A tryptophan in a loop marks our binding site, with aromatic and charged side chains spread over the helices around it. It belongs to our target, a GIY-YIG domain-containing protein from Hyphomonadaceae.

Here is the target: MRDAGPAIWIYMLRCSNGAYYTGTYRGADVTVRVYEHNTRKFADSYTGRYLPVELAWCAASESIIDAVAFERQIKGWSRAKKDALIRGDYDALPALSRNRQQRNTSS

And here is the starting design, a 75-residue minibinder that meets it with two helices: MERERLEREIERLEEELYELARKLKDLHREFQRALRRSGSSEERDRIDVAYFRKVARLFNEYDRVERELKRAERR

Co-folded model of the target and the binder:
Amino acid sequence: MRDAGPAIWIYMLRCSNGAYYTGTYRGADVTVRVYEHNTRKFADSYTGRYLPVELAWCAASESIIDAVAFERQIKGWSRAKKDALIRGDYDALPALSRNRQQRNTSS
Amino acid sequence: MERERLEREIERLEEELYELARKLKDLHREFQRALRRSGSSEERDRIDVAYFRKVARLFNEYDRVERELKRAERR
Repeated sequence: MRDAGPAIWIYMLRCSNGAYYTGTYRGADVTVRVYEHNTRKFADSYTGRYLPVELAWCAASESIIDAVAFERQIKGWSRAKKDALIRGDYDALPALSRNRQQRNTSS
Repeated sequence: MERERLEREIERLEEELYELARKLKDLHREFQRALRRSGSSEERDRIDVAYFRKVARLFNEYDRVERELKRAERR
């Protein structure tokens, strides 16, 4: 694994306005990318308007194709799914996927 | 009839979502235990790769079932 070269990271940042930003990073240590955001290397990106940012979640991949596909998938997720991924707590997701008014009965 | 068939489909899809959520929760617990037992960065890297691949696959299936459920609920 270590001899396979740098990892591809998928990461999610929490911005100062509470929004999530998703990206990828090629390198040994994804926290370098967080530092780059916080030092305005990407001032034109969404994160540059809502600093500071924090690392909320990350995962390593050895496949750029898989990493890009997963990043695209996460970007489209509801906040509830992103929160579940961040916390590792998936129990609430199915209830949120249902109509929230299930108590309104089938009359 | 058509309403009864639709209601059974919704129930089946809901059950599928709960099963997938349980699998994700079990996978997360398994991942945490594996990390606590790991003794090297190489082992942690292998654990991360395996976990990520499984999470991605389960969420793809979850998203598919969720789309079907929402479509069925809109009638």

Every structure and effect we discuss comes from a structural model: plausible, but untested by experiment.

## Y51->I

The complex with Y51->I is predicted to be looser than with the starting design. Y51, on the binder's second helix, only grazes target Y90, and isoleucine finds no lasting partner. Perhaps the longer ring's reach matters, but so faint a contact explains little.

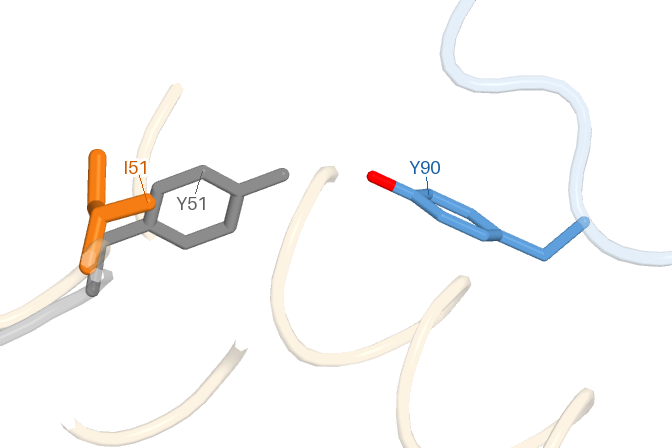
Y51->I beside target Y90, with the old side chain gray, the new one orange and the target blue. In every panel, a dashed line is a polar contact in that particular model; only those that persist from model to model count as bonds in the text.

## V49->K

Following V49->K, the modelled complex is more stable. On the second helix, valine touches only target E62, while lysine lies along A60, S61 and E62. A polar residue may suit this strand end and loop, though no salt bridge appears. We keep the change.

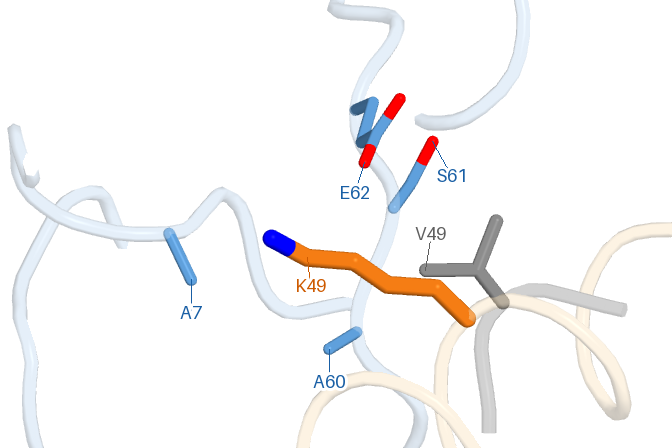
V49->K with target A7, A60, S61 and E62.

## F52->H

The F52->H variant is expected to associate far less readily than the best design so far. F52, on the second helix, nestles among target I10, A59, S61, D66 and F70. Histidine instead meets W9, C58, A59 and A60, and the binder shifts, losing its N60 hydrogen bond to target Q73. The smaller, more polar ring probably fills this largely hydrophobic pocket poorly.

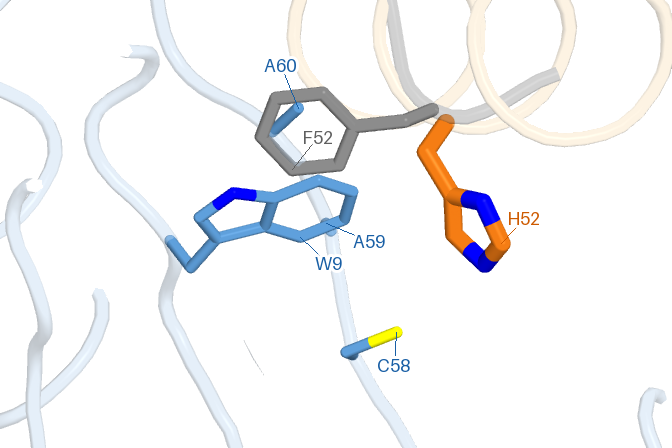
F52->H with target W9, C58, A59 and A60, the old binder laid onto the new pose.

## E73->Q

With E73->Q, predicted binding improves. Near the binder's C-terminus, glutamate rests against target R98 and R100; glutamine hydrogen-bonds to the backbone of R98. An amide can donate a hydrogen bond where a carboxylate cannot, which may explain the gain. This change stays too.

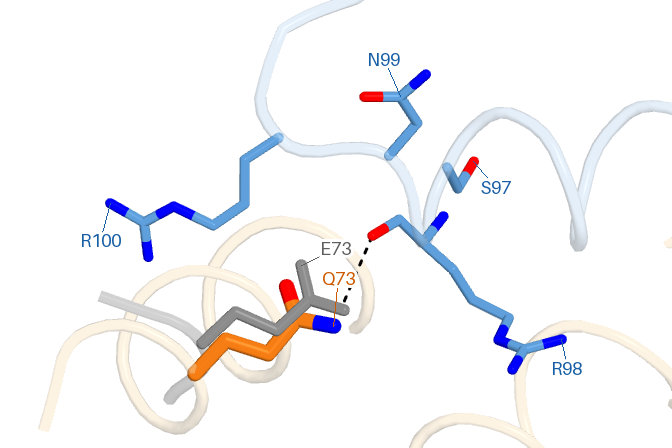
E73->Q with target S97, R98, N99 and R100.

## K54->T

The complex bearing K54->T is likely about as tight as with the best design so far. Neither residue at this second-helix position holds a contact with the target, and gains and losses elsewhere seem to cancel. We stay with lysine.

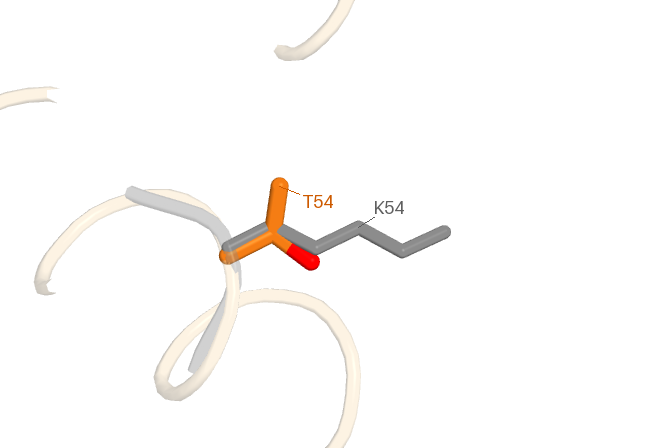
K54->T, with no target residue close enough to draw.

## F59->Y

After F59->Y, the computed complex is much less stable. F59, midway along the second helix, sits against target W77, L85 and Y90. Tyrosine keeps W77 and Y90 and hydrogen-bonds to the K81 backbone, but the binder moves, and its first helix loses contacts with P94 and R98. Accommodating one hydroxyl seems to cost the wider fit.

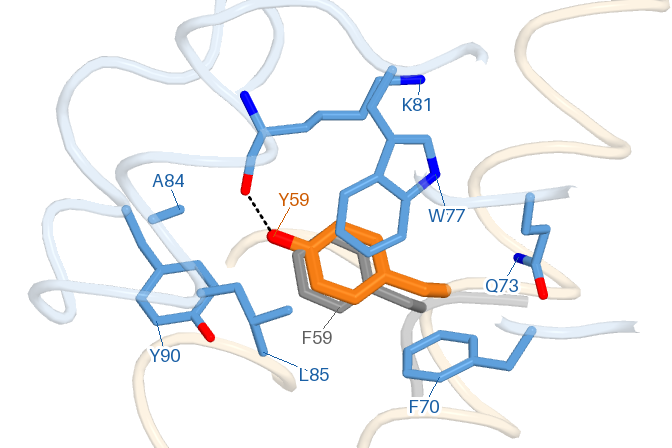
F59->Y with target F70, Q73, W77, K81, A84, L85 and Y90.

## K25->R

We predict that the K25->R variant associates less readily. K25, on the first helix, both lies against target D91 and forms a salt bridge with it. Arginine keeps the bridge but loses the packing, and binder Y62 parts from target K81. Charge alone is apparently not enough.

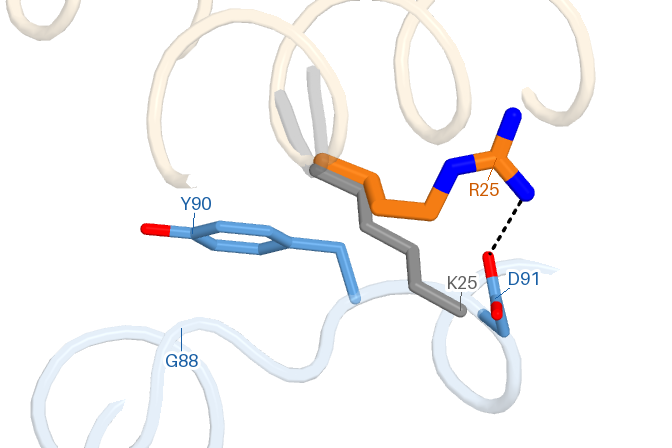
K25->R with target G88, Y90 and D91.

## Y62->N

Modelled binding deteriorates sharply with Y62->N. This second-helix tyrosine presses against target K81 and L93 and hydrogen-bonds to S97 and the L93 backbone. Asparagine merely brushes K81, and binder L69 and Q73 let go of target R98. It is presumably too short to do either of the tyrosine's jobs.

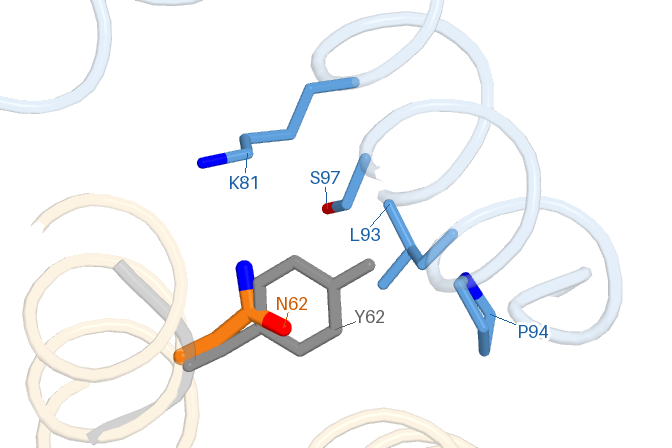
Y62->N with target K81, L93, P94 and S97.

## K49->S

The complex with K49->S is likely tighter than with the best design so far. Where lysine lies along target A60 to E62, serine hydrogen-bonds to the backbone of A60 and E62. Binder D45 also gains a salt bridge to target R2, although D63 loses its hydrogen bonds to target Q73 and W77. Lysine improves on valine and serine on both, suggesting that this spot prefers polarity, especially a small backbone partner. We carry serine forward.

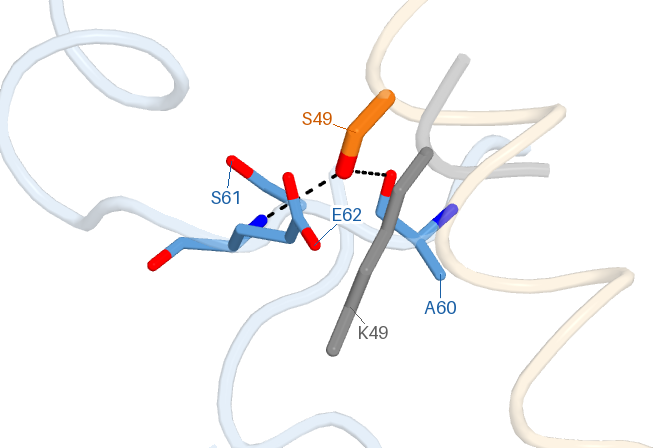
K49->S with target A60, S61 and E62.

## Y18->D

Following Y18->D, predicted stability is about the same. On the first helix, tyrosine covers target P94, whereas aspartate pairs with R98, and binder L17 and A21 lose some packing. It looks like an even trade of nonpolar contact for a salt bridge, and tyrosine stays.

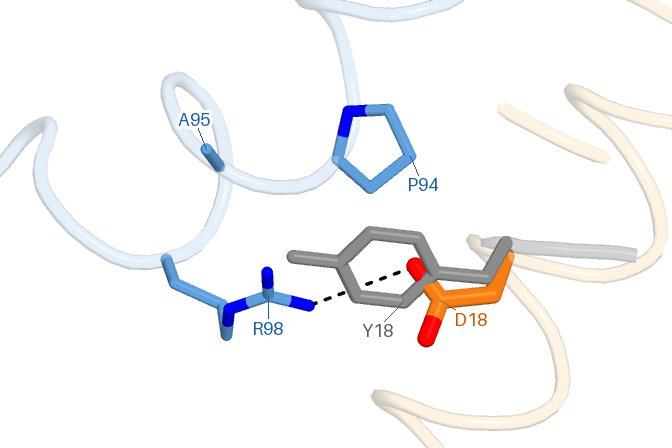
Y18->D with target P94, A95 and R98.

## L24->I

The L24->I variant is expected to associate much less readily. L24, on the first helix, leans on target Y90; with isoleucine, the binder has no reliable placement. Isoleucine is just as hydrophobic but branches closer to the backbone, so shape may be what counts.

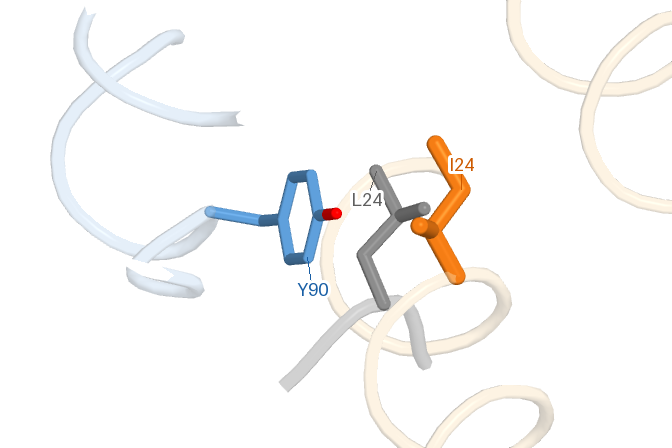
L24->I beside target Y90.

## L24->K

With L24->K, predicted binding falls steeply. Lysine brings a flexible, charged chain to where leucine meets target Y90, and again the binding position is uncertain. Both replacements point to a need for leucine's particular nonpolar shape.

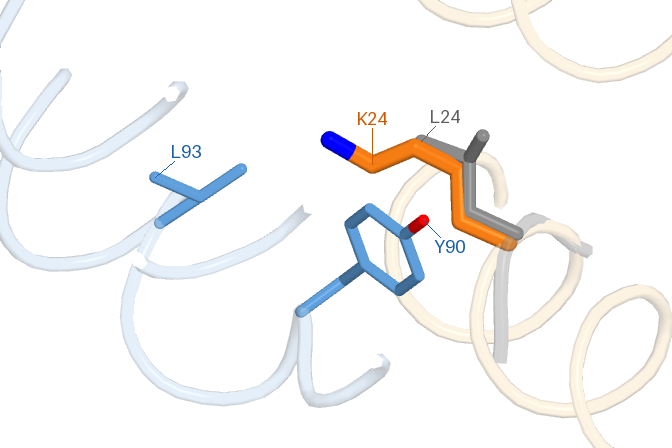
L24->K with target Y90 and L93, the variant laid onto the earlier design's pose.

## K25->S

The complex bearing K25->S is likely far looser, and no clear binding arrangement emerges. Serine has neither the charge nor the length that lysine offers target D91. Taken with the arginine variant, this suggests that the salt bridge and the packing both contribute.

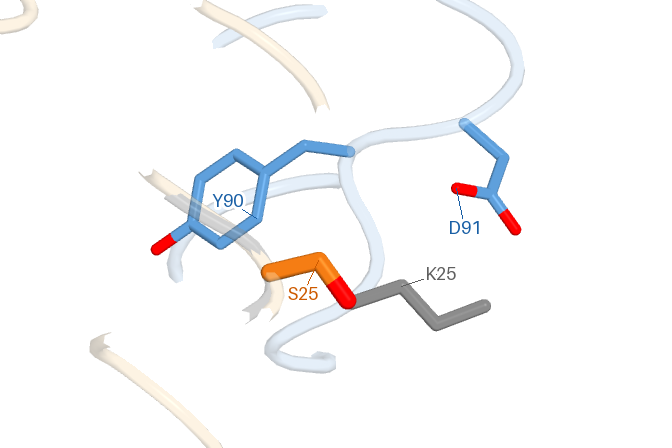
K25->S with target Y90 and D91, the variant laid onto the earlier design's pose.

## E42->K

After E42->K, the modelled complex is about equally stable. Early in the second helix, neither side chain engages the target consistently, which is probably why reversing the charge matters so little. Glutamate remains.

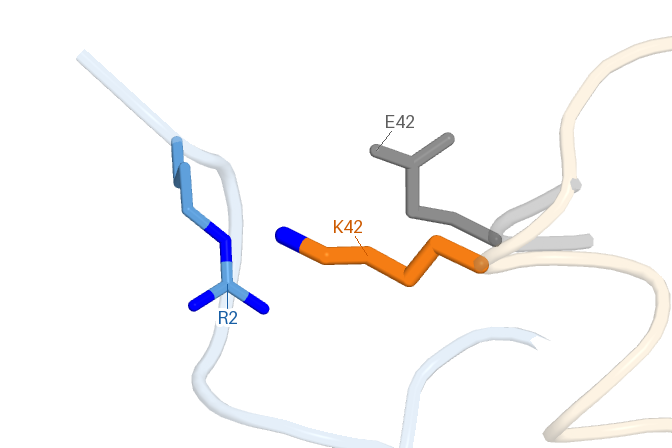
E42->K near target R2.

## F52->A

We expect the F52->A variant to associate far less readily. Alanine removes the ring that meets target I10, S61, D66 and F70, and the model cannot place the binder with confidence. As with histidine, the likely problem is a poorly filled pocket.

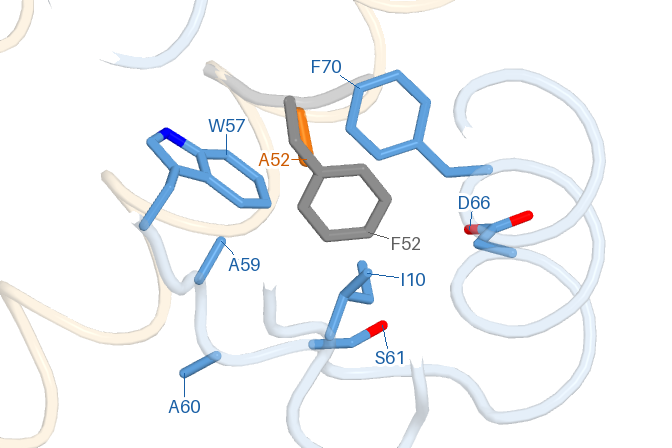
F52->A with target I10, W57, A59, A60, S61, D66 and F70, the variant laid onto the earlier design's pose.

## F59->N

Computed binding drops heavily with F59->N. In the best design so far, F59 is surrounded by target W77, K81, Y90 and L93; with asparagine, the pose is in doubt. Tyrosine and asparagine both bring a polar group here, and the site seems to prefer a plain hydrophobic ring.

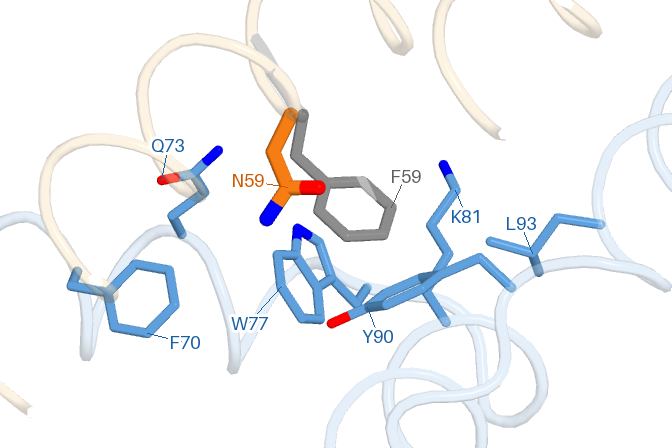
F59->N with target F70, Q73, W77, K81, Y90 and L93, the variant laid onto the earlier design's pose.

## D63->L

The complex with D63->L is predicted to be much looser. D63, on the second helix, forms a salt bridge with target K81. Leucine instead settles against F70, Q73, I74 and W77 as the binder shifts, and contacts with R98, Y90 and A60 slip elsewhere. The new hydrophobic packing apparently cannot replace a charge pair that helps position the helix.

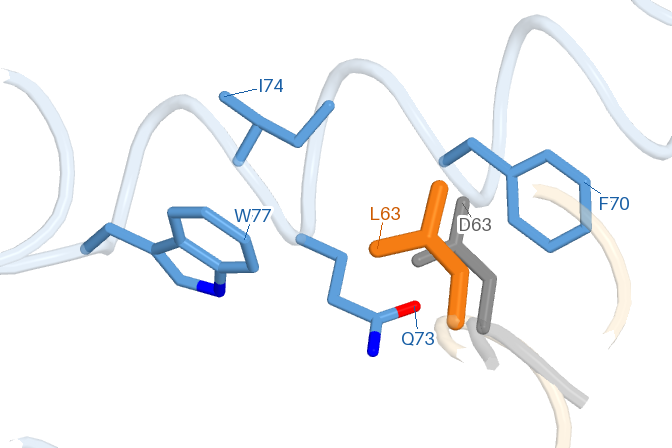
D63->L with target F70, Q73, I74 and W77, the old binder laid onto the new pose.

## What this target wants

The best design overall carries V49->S/E73->Q, with serine reached by way of lysine. Its modelled interface is confident, and it is predicted to bind far better than the start.

Here is its sequence: MERERLEREIERLEEELYELARKLKDLHREFQRALRRSGSSEERDRIDSAYFRKVARLFNEYDRVERELKRAQRR

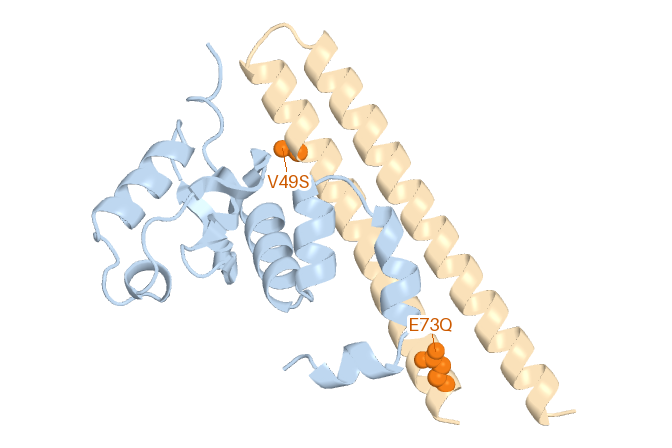
The final complex, target pale blue and binder pale orange, with the side chains of V49->S/E73->Q as orange spheres.

The predictions favor a closely fitted hydrophobic core on the binder: phenylalanine at 52 against target I10 and F70, phenylalanine at 59 against W77 and Y90, and leucine at 24 on Y90. Tyrosine at 62 adds both packing and hydrogen bonds around target L93 and S97.

Around that core, they favor lysine at 25 for target D91 and aspartate at 63 for target K81. The gains come at the edges, where serine at 49 and glutamine at 73 hydrogen-bond to the target's backbone. Binder positions 18, 42 and 54 tolerate the changes tried, while 51 does better with tyrosine than isoleucine.

They argue against shrinking the aromatic anchors, adding polarity to the core, or giving up those salt bridges. And they warn us about conservative-looking swaps: leucine to isoleucine, phenylalanine to tyrosine and lysine to arginine all weaken predicted binding here.